The target is a zinc-ribbon domain containing protein from Gammaproteobacteria.

Target sequence: MNKVPLNRNEYSQESKRSVGHEFLAAYYEDIKYVCIKCDSEAVFLAQDQKQAYEVRKEYMWIERNLCYICWKQMRAIKAELYRVEREYCENKPKALSNKEFLTQWLGMLDLYPKFGKKANFARIDFVKKHLANNVR

Starting antibody Fv, with heavy (HC) and light (LC) chains each numbered sequentially: VH: QITLKESGPTLVKPTQTLTLTCTFSGFSRSDPVHEDSWIRQPPGKALEWLASILPFNVKSYNPSLKSRLTVTKDTSKNQVVLTMTNMDPVDTATYYCARFGPNSMIYWGQGTLVTVSS VL: DIQMTQSPSSLSTSVGDRVTITCRASQDIYSYLAWYQQKPGKAPKLLIYDAISLQSGVASRFSGSGSGTDFTFTISSLQPEDVATYFCQQHSLDSWTFGQGTKLEIK

Predicted starting complex, target first:
């Protein structure tokens, strides 16, 4: 039985104001869920819940929907999208004439929403347009 | 069965470039989510992480060795390749590849001893 | 860069004794820590994953605890076959970092 004592006095202010805060159980228990990206089973361990809500002050009603490795991938793609955006802004003509750069950019823009994130349709259409301009 | 196999030269001369290949087999036909890493262990010493690679060629390197390391991935061959330049006798070690995947699964290769000497 | 500080570096104790090994991370690594056993000439053998979870086929005398920065590995009752080097490994963020290892011997 994996139960960890709960101390709701340590919660973030946002969590304390939430509906249901006053009715919390005395313990955390493991939460099983399925990753929305890869469909693997995952567990939010009771001790990790305590660390998250009481030490890191995370909002308690945000649902976990990615397993750890998919979460790592999502973060890596997010960071790479930021880097690619900066590279484009630093030298737009060079970026827009580089077919390999645009192809990789589009691949990441198409993949990112599969982690449950909003698609950037404006940037997707933009990159597609410039890829078409590079076709012989 | 899931296997990781390190391959490459077992003897390298100082200043030469080492190229090691890790071949993955036995993994599911679905595109698995994973992180692939290279680790070495000098005889009688601690494990030292060298490099990792994630999808879309997102790479990270041990900062003390970064200028000497390159990691690449060939998805068509299910291979990850490590290149380490300017080898020195102190680089003599067993070199391992490893894969971290879903459900916190970590797989290790058996390792390959690389000796650097004249 | 995440530093892993493991202690003690060596430990000599008797069969049946409780063994405790600690690792401290230089920053929060959540529960993304593994414990390994390594015998001479062999690849590392995974014992504990996600800080506390026992790998399949591993004896129940091995356990792990902790989250965040402070982690503990325990052998509840040392057996002769447990003579080995033990080390922790973090795999949070974009890097892997290993503890320096604890060489475990029997008196």
């Amino acid at each position: 039985m994996n139960k960890v004592p709960l101390n709701r006095n340590e919660y973030s202010q946002e969590s304390k104001r939430s509906v249901g805060h006053e009715f919390l159980a005395a313990y955390y228990e493991d939460i099983k869920y399925v990753c929305i990206k890869c469909d693997s089973e995952a567990v939010f361990l009771a001790q990790d819940q305590k660390q998250a809500y009481e030490v890191r002050k995370e909002y308690m009603w945000i649902e976990r929907n990615l397993c750890y490795i998919c979460w790592k991938q999502m973060r890596a793609i997010k960071a790479e999208l930021y880097r690619v955006e900066r590279e484009y802004c630093e030298n737009k003509p060079k970026a827009l004439s580089n077919k390999e750069f645009l192809t990789q950019w589009l691949g990441m823009l198409d993949l990112y929403p599969k982690f449950g994130k909003k698609a950037n349709f404006a940037r997707i259409d933009f990159v597609k347009k410039h890829l078409a301009n590079n076709v012989r | 069965q899931i296997t990781l196999k390190e391959s490459g030269p077992t003897l390298v001369k100082p200043t030469q470039t080492l190229t090691l290949t890790c071949t993955f087999s036995g993994f599911s036909r679905s595109d698995p989510v994973h992180e692939d890493s290279w680790i070495r262990q000098p005889p009688g010493k601690a494990l030292e992480w060298l490099a990792s690679i994630l999808p879309f060629n997102v790479k990270s390197y041990n900062p003390s060795l970064k200028s000497r390391l390159t990691v690449t991935k060939d998805t068509s061959k299910n291979q990850v390749v490590l290149t380490m330049t300017n080898m020195d006798p102190v680089d003599t070690a067993t070199y391992y590849c490893a894969r971290f995947g879903p459900n916190s699964m970590i797989y290790w290769g058996q390792g390959t001893l690389v000796t650097v000497s004249s | 860069d995440i530093q892993m500080t493991q202690s003690p570096s060596s430990l000599s104790t008797s069969v049946g004794d409780r063994v405790t090994i600690t690792c401290r991370a230089s920053q929060d690594i959540y529960s993304y820590l593994a414990w390994y056993q390594q015998k001479p000439g062999k690849a590392p053998k995974l014992l504990i994953y996600d800080a506390i979870s026992l790998q399949s086929g591993v004896a129940s005398r091995f356990s792990g605890s902790g989250s965040g920065t402070d982690f503990t590995f325990t052998i509840s009752s040392l057996q002769p076959e447990d003579v080995a080097t033990y080390f922790c490994q973090q795999h949070s963020l974009d890097s892997w970092t290993f503890g320096q290892g604890t060489k475990l011997e029997i008196k």

All structures and binding effects described here are computed, not measured.

## Step 1: LC S92Y

The prediction for LC S92Y is a large gain in affinity. In CDR-L3, LC Ser92 only grazes target Tyr68, whereas the longer tyrosine reaches target Arg56 and hydrogen-bonds to it. Other contacts shift, with LC Asp28 gaining a hydrogen bond to target Gln51, so the benefit may extend beyond the tyrosine's own bond. The mutation is carried forward.

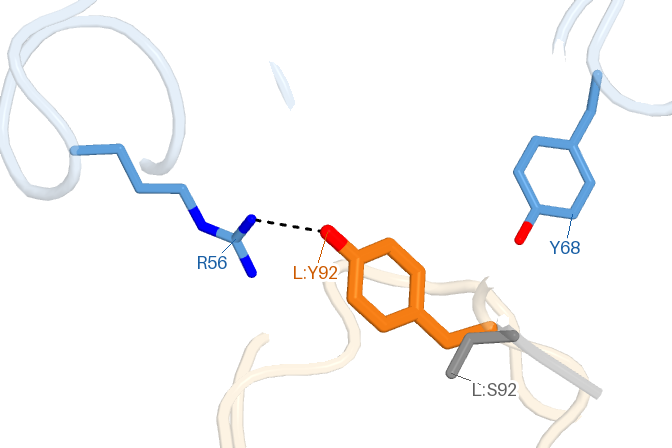
LC S92Y beside target Arg56 and Tyr68, with the old side chain gray, the new one orange and target residues blue. Only one of the repeated predictions is pictured each time, with dashes for its possible hydrogen bonds; the text counts only contacts that most of the models share.

## Step 2: HC E35H and LC Y32M

When HC E35H and LC Y32M are modeled together, the complex is greatly destabilized. Beforehand, HC Glu35 in CDR-H1 forms a salt bridge with target Lys72, and LC Tyr32 in CDR-L1 rests against target Tyr68. The variant cannot be placed reliably, so its contacts are unknown. Loss of the charge pair is a plausible cause, but neither mutation is tested alone. Both are dropped.

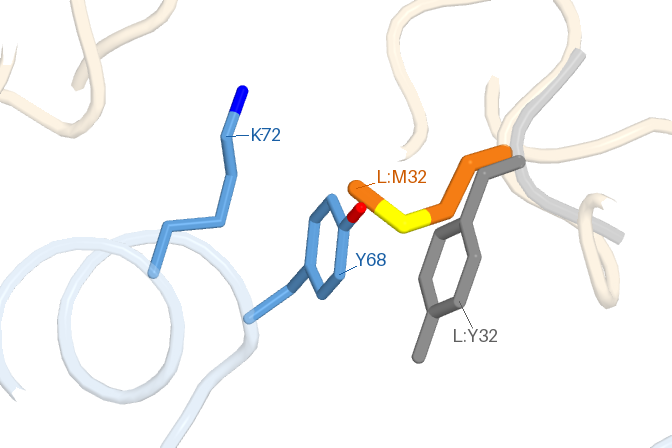
LC Y32M, laid onto the earlier design's pose, with target Tyr68 and Lys72.

## Step 3: LC Y30R

Placed in the best design so far, LC Y30R leaves predicted binding about where it was. LC Tyr30 in CDR-L1 lies across target Asp48, Gln51, Ala52 and Arg56, and hydrogen-bonds to Arg56 and Glu58. Arginine retains only the contact with target Arg56, bringing like charges together. These apparently poorer contacts do not explain the even result. Tyrosine stays.

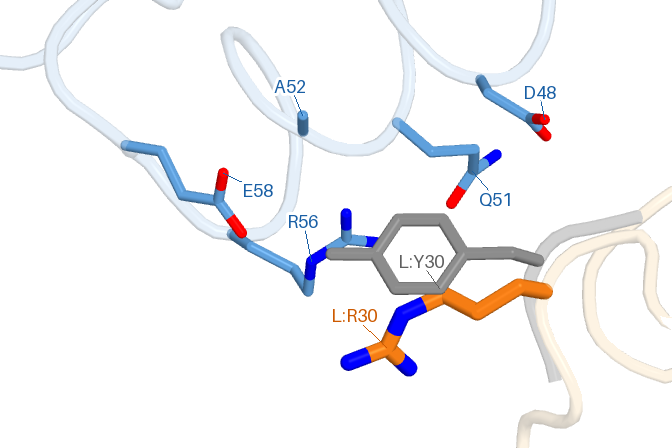
LC Y30R with target Asp48, Gln51, Ala52, Arg56 and Glu58.

## Step 4: LC S31H

With LC S31H, computed affinity decreases. LC Ser31 in CDR-L1 makes both backbone and side-chain hydrogen bonds with target Asp48. Histidine adds packing against target Leu45 and Asp48 but gives up the backbone bond, while LC Asp28 loses hydrogen bonds to target Gln51 and Arg56. The larger ring probably unsettles the loop, and serine is retained.

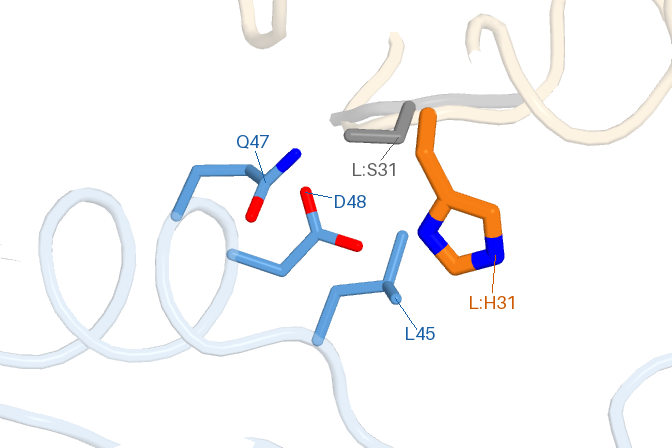
LC S31H with target Leu45, Gln47 and Asp48.

## Step 5: HC L54V and LC D28K

Versus the best design so far, HC L54V with LC D28K is predicted to bind worse. LC Asp28 in CDR-L1 forms a salt bridge with target Arg56 and a hydrogen bond with Gln51; lysine exchanges these for contact with target Val55. HC position 54, in CDR-H2, is marginal to the interface as either leucine or valine. Charge reversal beside an arginine may be costly, although the HC mutation could also contribute. Neither is kept.

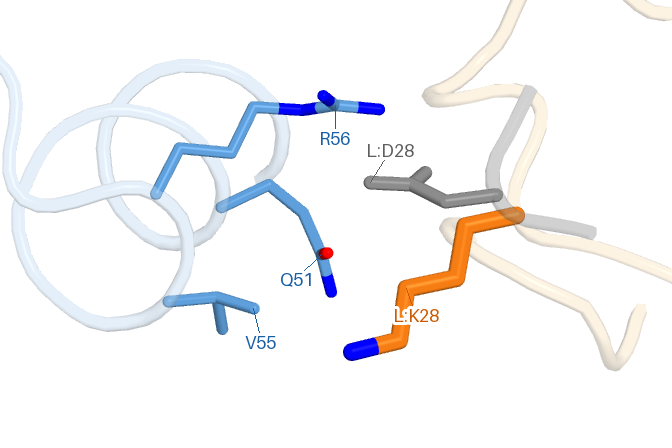
LC D28K with target Gln51, Val55 and Arg56.

## Step 6: LC Y32K and LC L93D

For LC Y32K with LC L93D, the expectation is no real difference in affinity. Lysine lies against target Tyr68 as tyrosine did, perhaps through its methylene chain. In CDR-L3, LC Asp93 keeps leucine's backbone hydrogen bond to target Lys72 but loses the one to Tyr68 and the packing against Trp71. New backbone bonds from LC His91 and LC Tyr92 may compensate. The pair is not adopted.

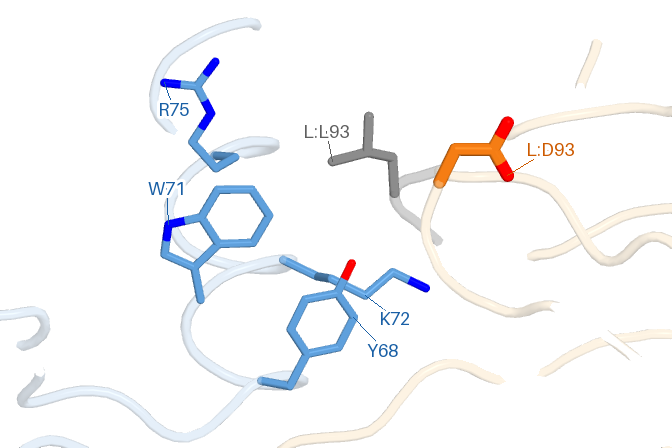
LC L93D with target Tyr68, Trp71, Lys72 and Arg75.

## Step 7: HC P55V and LC Y32R

When HC P55V and LC Y32R are modeled, the complex is stabilized. HC Pro55 in CDR-H2 rests on target Gln73. Valine preserves that contact, adds a backbone hydrogen bond to the same residue and reaches target Ile77, which HC Phe56 no longer contacts. LC Arg32 takes over the packing against target Tyr68. Replacing proline frees a backbone amide and may let the loop settle better, but the gain belongs to the pair. Both mutations are carried forward alongside LC S92Y.

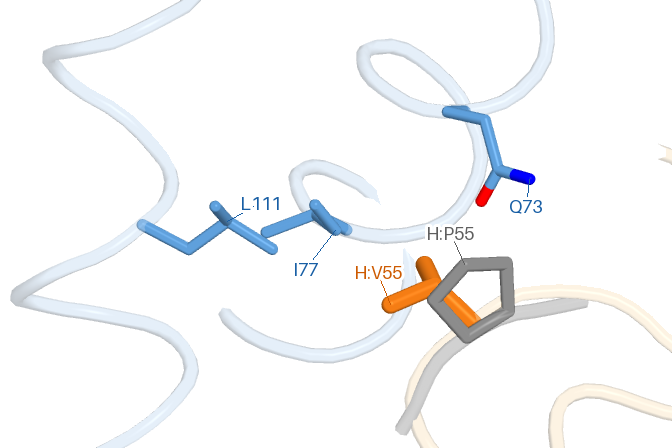
HC P55V with target Gln73, Ile77 and Leu111.

## Step 8: HC V55S

Introduced into the best design so far, HC V55S leaves modeled binding essentially unchanged. Serine loses valine's packing against target Gln73 and Ile77 but keeps the backbone hydrogen bond to Gln73, and HC Phe56 adds another. Backbone bonding may therefore matter more here than a nonpolar side chain. Valine stays.

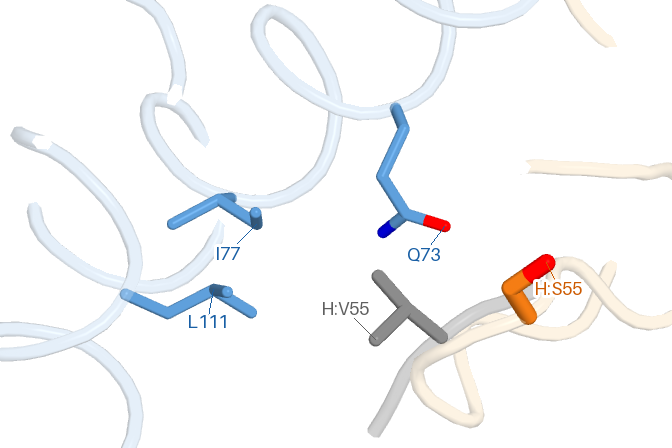
HC V55S with target Gln73, Ile77 and Leu111.

## Step 9: LC L93G

With LC L93G, predicted affinity roughly matches that of the best design so far. Glycine gives up leucine's packing against target Trp71 and Arg75. The backbone bond to target Lys72 persists, and the one to target Tyr68 passes to LC Tyr92. As in step 6, the side chain appears dispensable, though leucine is retained.

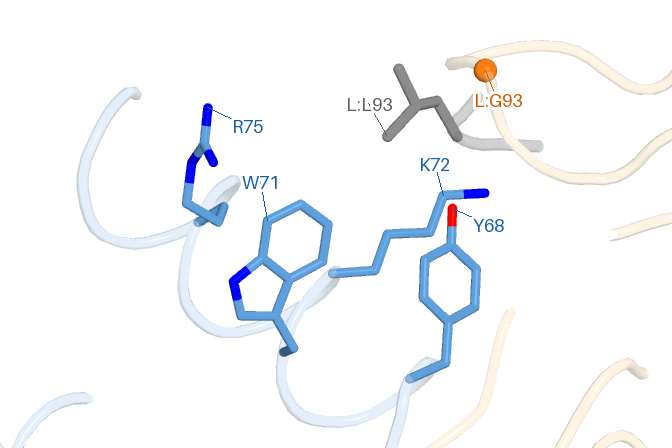
LC L93G with target Tyr68, Trp71, Lys72 and Arg75.

## Step 10: HC L54F and HC G101D

Against the best design so far, HC L54F with HC G101D is computed to bind worse. HC Leu54 now contacts target Gln73, and phenylalanine extends this to Ile69 and Lys72. However, HC Val55 loses its packing against target Gln73, and HC Phe56 loses target Gly107 and Met108. In CDR-H3, HC position 101 only brushes target Ile69 before and after. Either enlarged side chain could disturb its loop, and both are discarded.

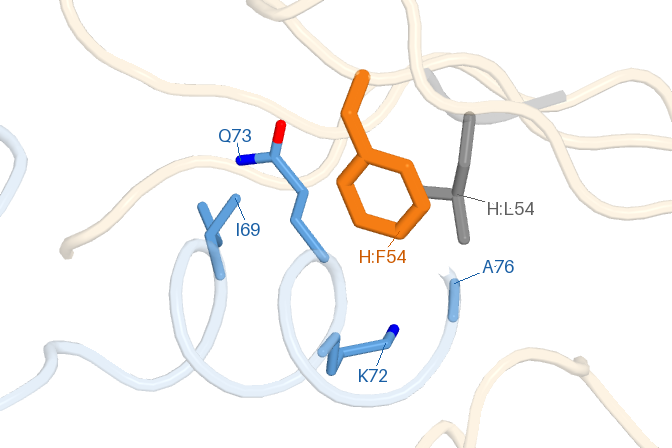
HC L54F with target Ile69, Lys72, Gln73 and Ala76.

## Step 11: LC Y30H

The prediction for LC Y30H is little change in affinity. Histidine keeps packing and a hydrogen bond with target Arg56 but lacks tyrosine's contacts with target Asp48, Gln51, Ala52 and Glu58. Together with step 3, this suggests that tyrosine's broad footprint is not essential. The mutation is not carried forward.

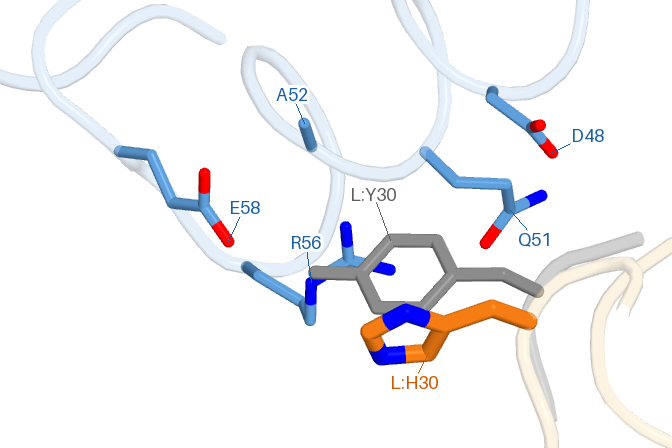
LC Y30H with target Asp48, Gln51, Ala52, Arg56 and Glu58.

## Step 12: HC V58I and HC G101D

Modeling HC V58I with HC G101D gives a less stable complex. In CDR-H2, isoleucine extends valine's contact with target Ala76 to Ile77 and Glu80. HC Asp101, like glycine, scarcely meets target Ile69, yet HC Val33 loses its contact with that residue and HC Phe100 loses target Tyr68. The aspartate, shared with step 10, is the likelier cause, though it is not tested alone. Neither mutation is kept.

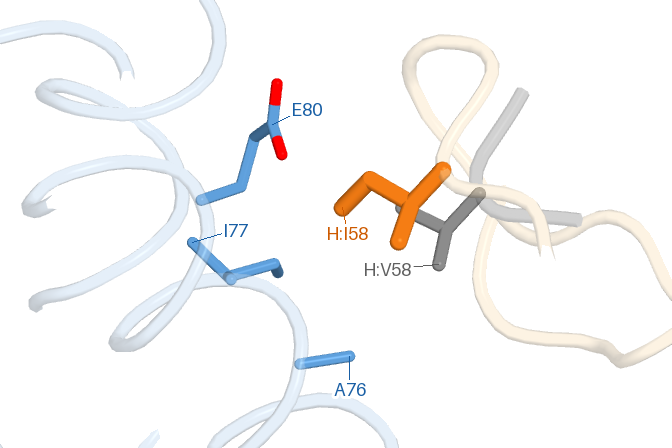
HC V58I with target Ala76, Ile77 and Glu80.

## Step 13: HC V58I and HC F100L

Placed in the best design so far, HC V58I and HC F100L leave expected binding about level. Isoleucine makes the same added contacts as before, which strengthens the suspicion against HC Asp101. In CDR-H3, leucine keeps phenylalanine's contact with target Ile69 but not Tyr68. New salt bridges, from HC Asp31 to target Lys37 and from LC Arg32 to target Asp48, may offset lost packing. The pair is set aside.

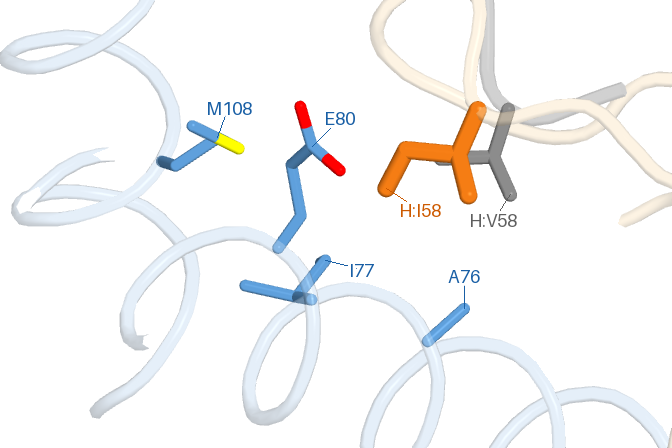
HC V58I with target Ala76, Ile77, Glu80 and Met108.

## Step 14: HC L54N

With HC L54N, predicted affinity falls. Asparagine is close to leucine in size but polar, and it retains little of the contact with target Gln73. HC Val55 and HC Phe56 lose the same packing as in step 10. Leucine's shape and nonpolar surface may help seat CDR-H2 as a whole, and it stays.

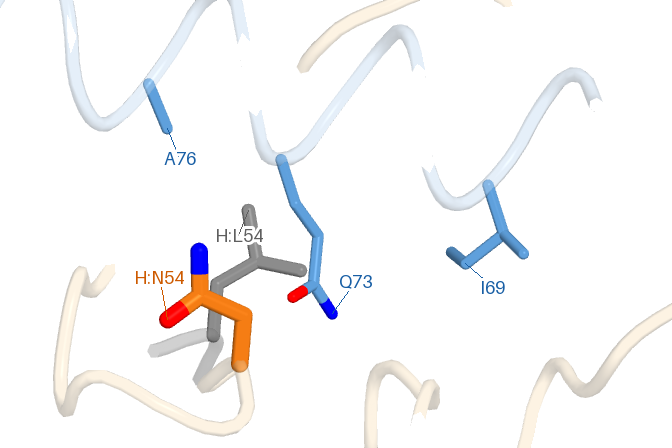
HC L54N with target Ile69, Gln73 and Ala76.

## Step 15: LC D28S

Versus the best design so far, LC D28S is predicted to bind about equally well. Serine keeps the hydrogen bond to target Gln51 but loses aspartate's contacts with Arg56, including the salt bridge. LC Tyr92 also loses its bond to target Arg56, so that bond alone may not explain step 1. The loss in step 5 probably reflects the incoming lysine or HC L54V more than the missing aspartate. The mutation is not adopted.

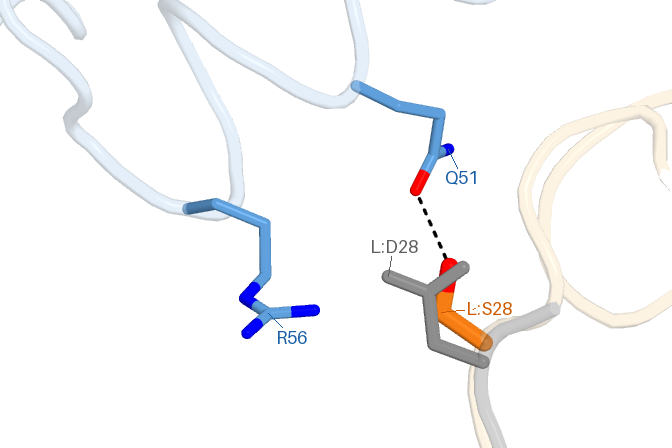
LC D28S with target Gln51 and Arg56.

## Step 16: HC G101F

When HC G101F is modeled, the complex is destabilized. Despite its size, phenylalanine only skims target Ile69, as glycine does. Meanwhile HC Val33, HC Val55 and HC Phe100 lose packing against target Ile69, Gln73 and Tyr68, respectively. Since both acidic and aromatic replacements accompany losses, CDR-H3 probably depends on glycine's small size or flexibility. Glycine remains.

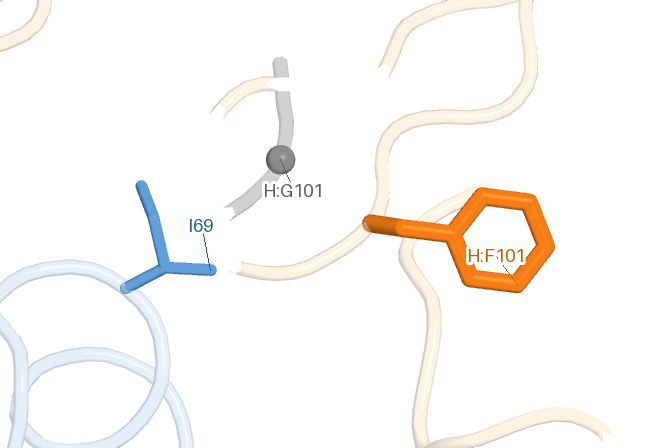
HC G101F with target Ile69.

## What the predictions favor

The best design overall is that of step 7, carrying HC P55V, LC Y32R and LC S92Y. It is predicted to bind far better than the starting design, with moderate confidence in its modeled interface.

Final sequence: VH: QITLKESGPTLVKPTQTLTLTCTFSGFSRSDPVHEDSWIRQPPGKALEWLASILVFNVKSYNPSLKSRLTVTKDTSKNQVVLTMTNMDPVDTATYYCARFGPNSMIYWGQGTLVTVSS VL: DIQMTQSPSSLSTSVGDRVTITCRASQDIYSRLAWYQQKPGKAPKLLIYDAISLQSGVASRFSGSGSGTDFTFTISSLQPEDVATYFCQQHYLDSWTFGQGTKLEIK

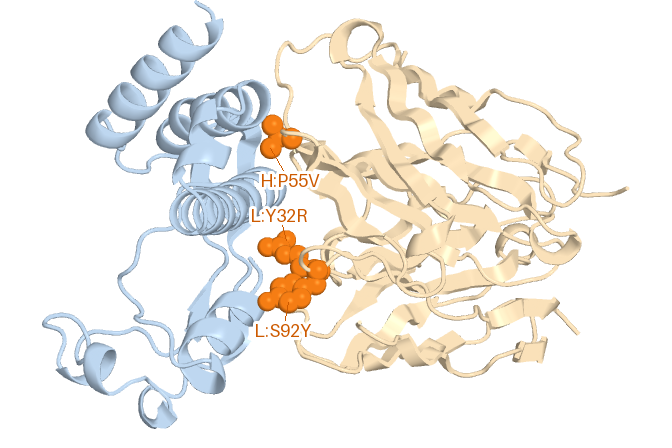
The whole final complex, with the target pale blue, the binder pale orange and side chains that differ from the start as orange spheres.

The modeled interface centers on the target's helical stretch from Tyr68 to Ile77. HC Glu35 pairs with target Lys72, CDR-H2 and CDR-L3 form backbone hydrogen bonds, and HC Val33 and HC Phe100 provide nonpolar packing. On the flanks, HC Phe56 covers target Gly107, Met108 and Leu111, while CDR-L1 meets the polar patch around target Asp48, Gln51 and Arg56.

The predictions most clearly favor tyrosine at LC 92. They also favor a small hydrogen-bonding serine at LC 31, an aliphatic leucine at HC 54, glycine at HC 101, and the combination of LC Arg32 with valine or serine at HC 55. LC positions 30 and 93 tolerate varied side chains, and LC 28 accepts aspartate or serine.

They disfavor bulk at HC 101, histidine at LC 31 and asparagine at HC 54. On the weaker evidence of paired mutations, they also argue against removing the acid at HC 35 or placing a positive charge at LC 28. Above all, they favor side chains that leave their loop well seated, since added packing at one position repeatedly comes with lost contacts nearby.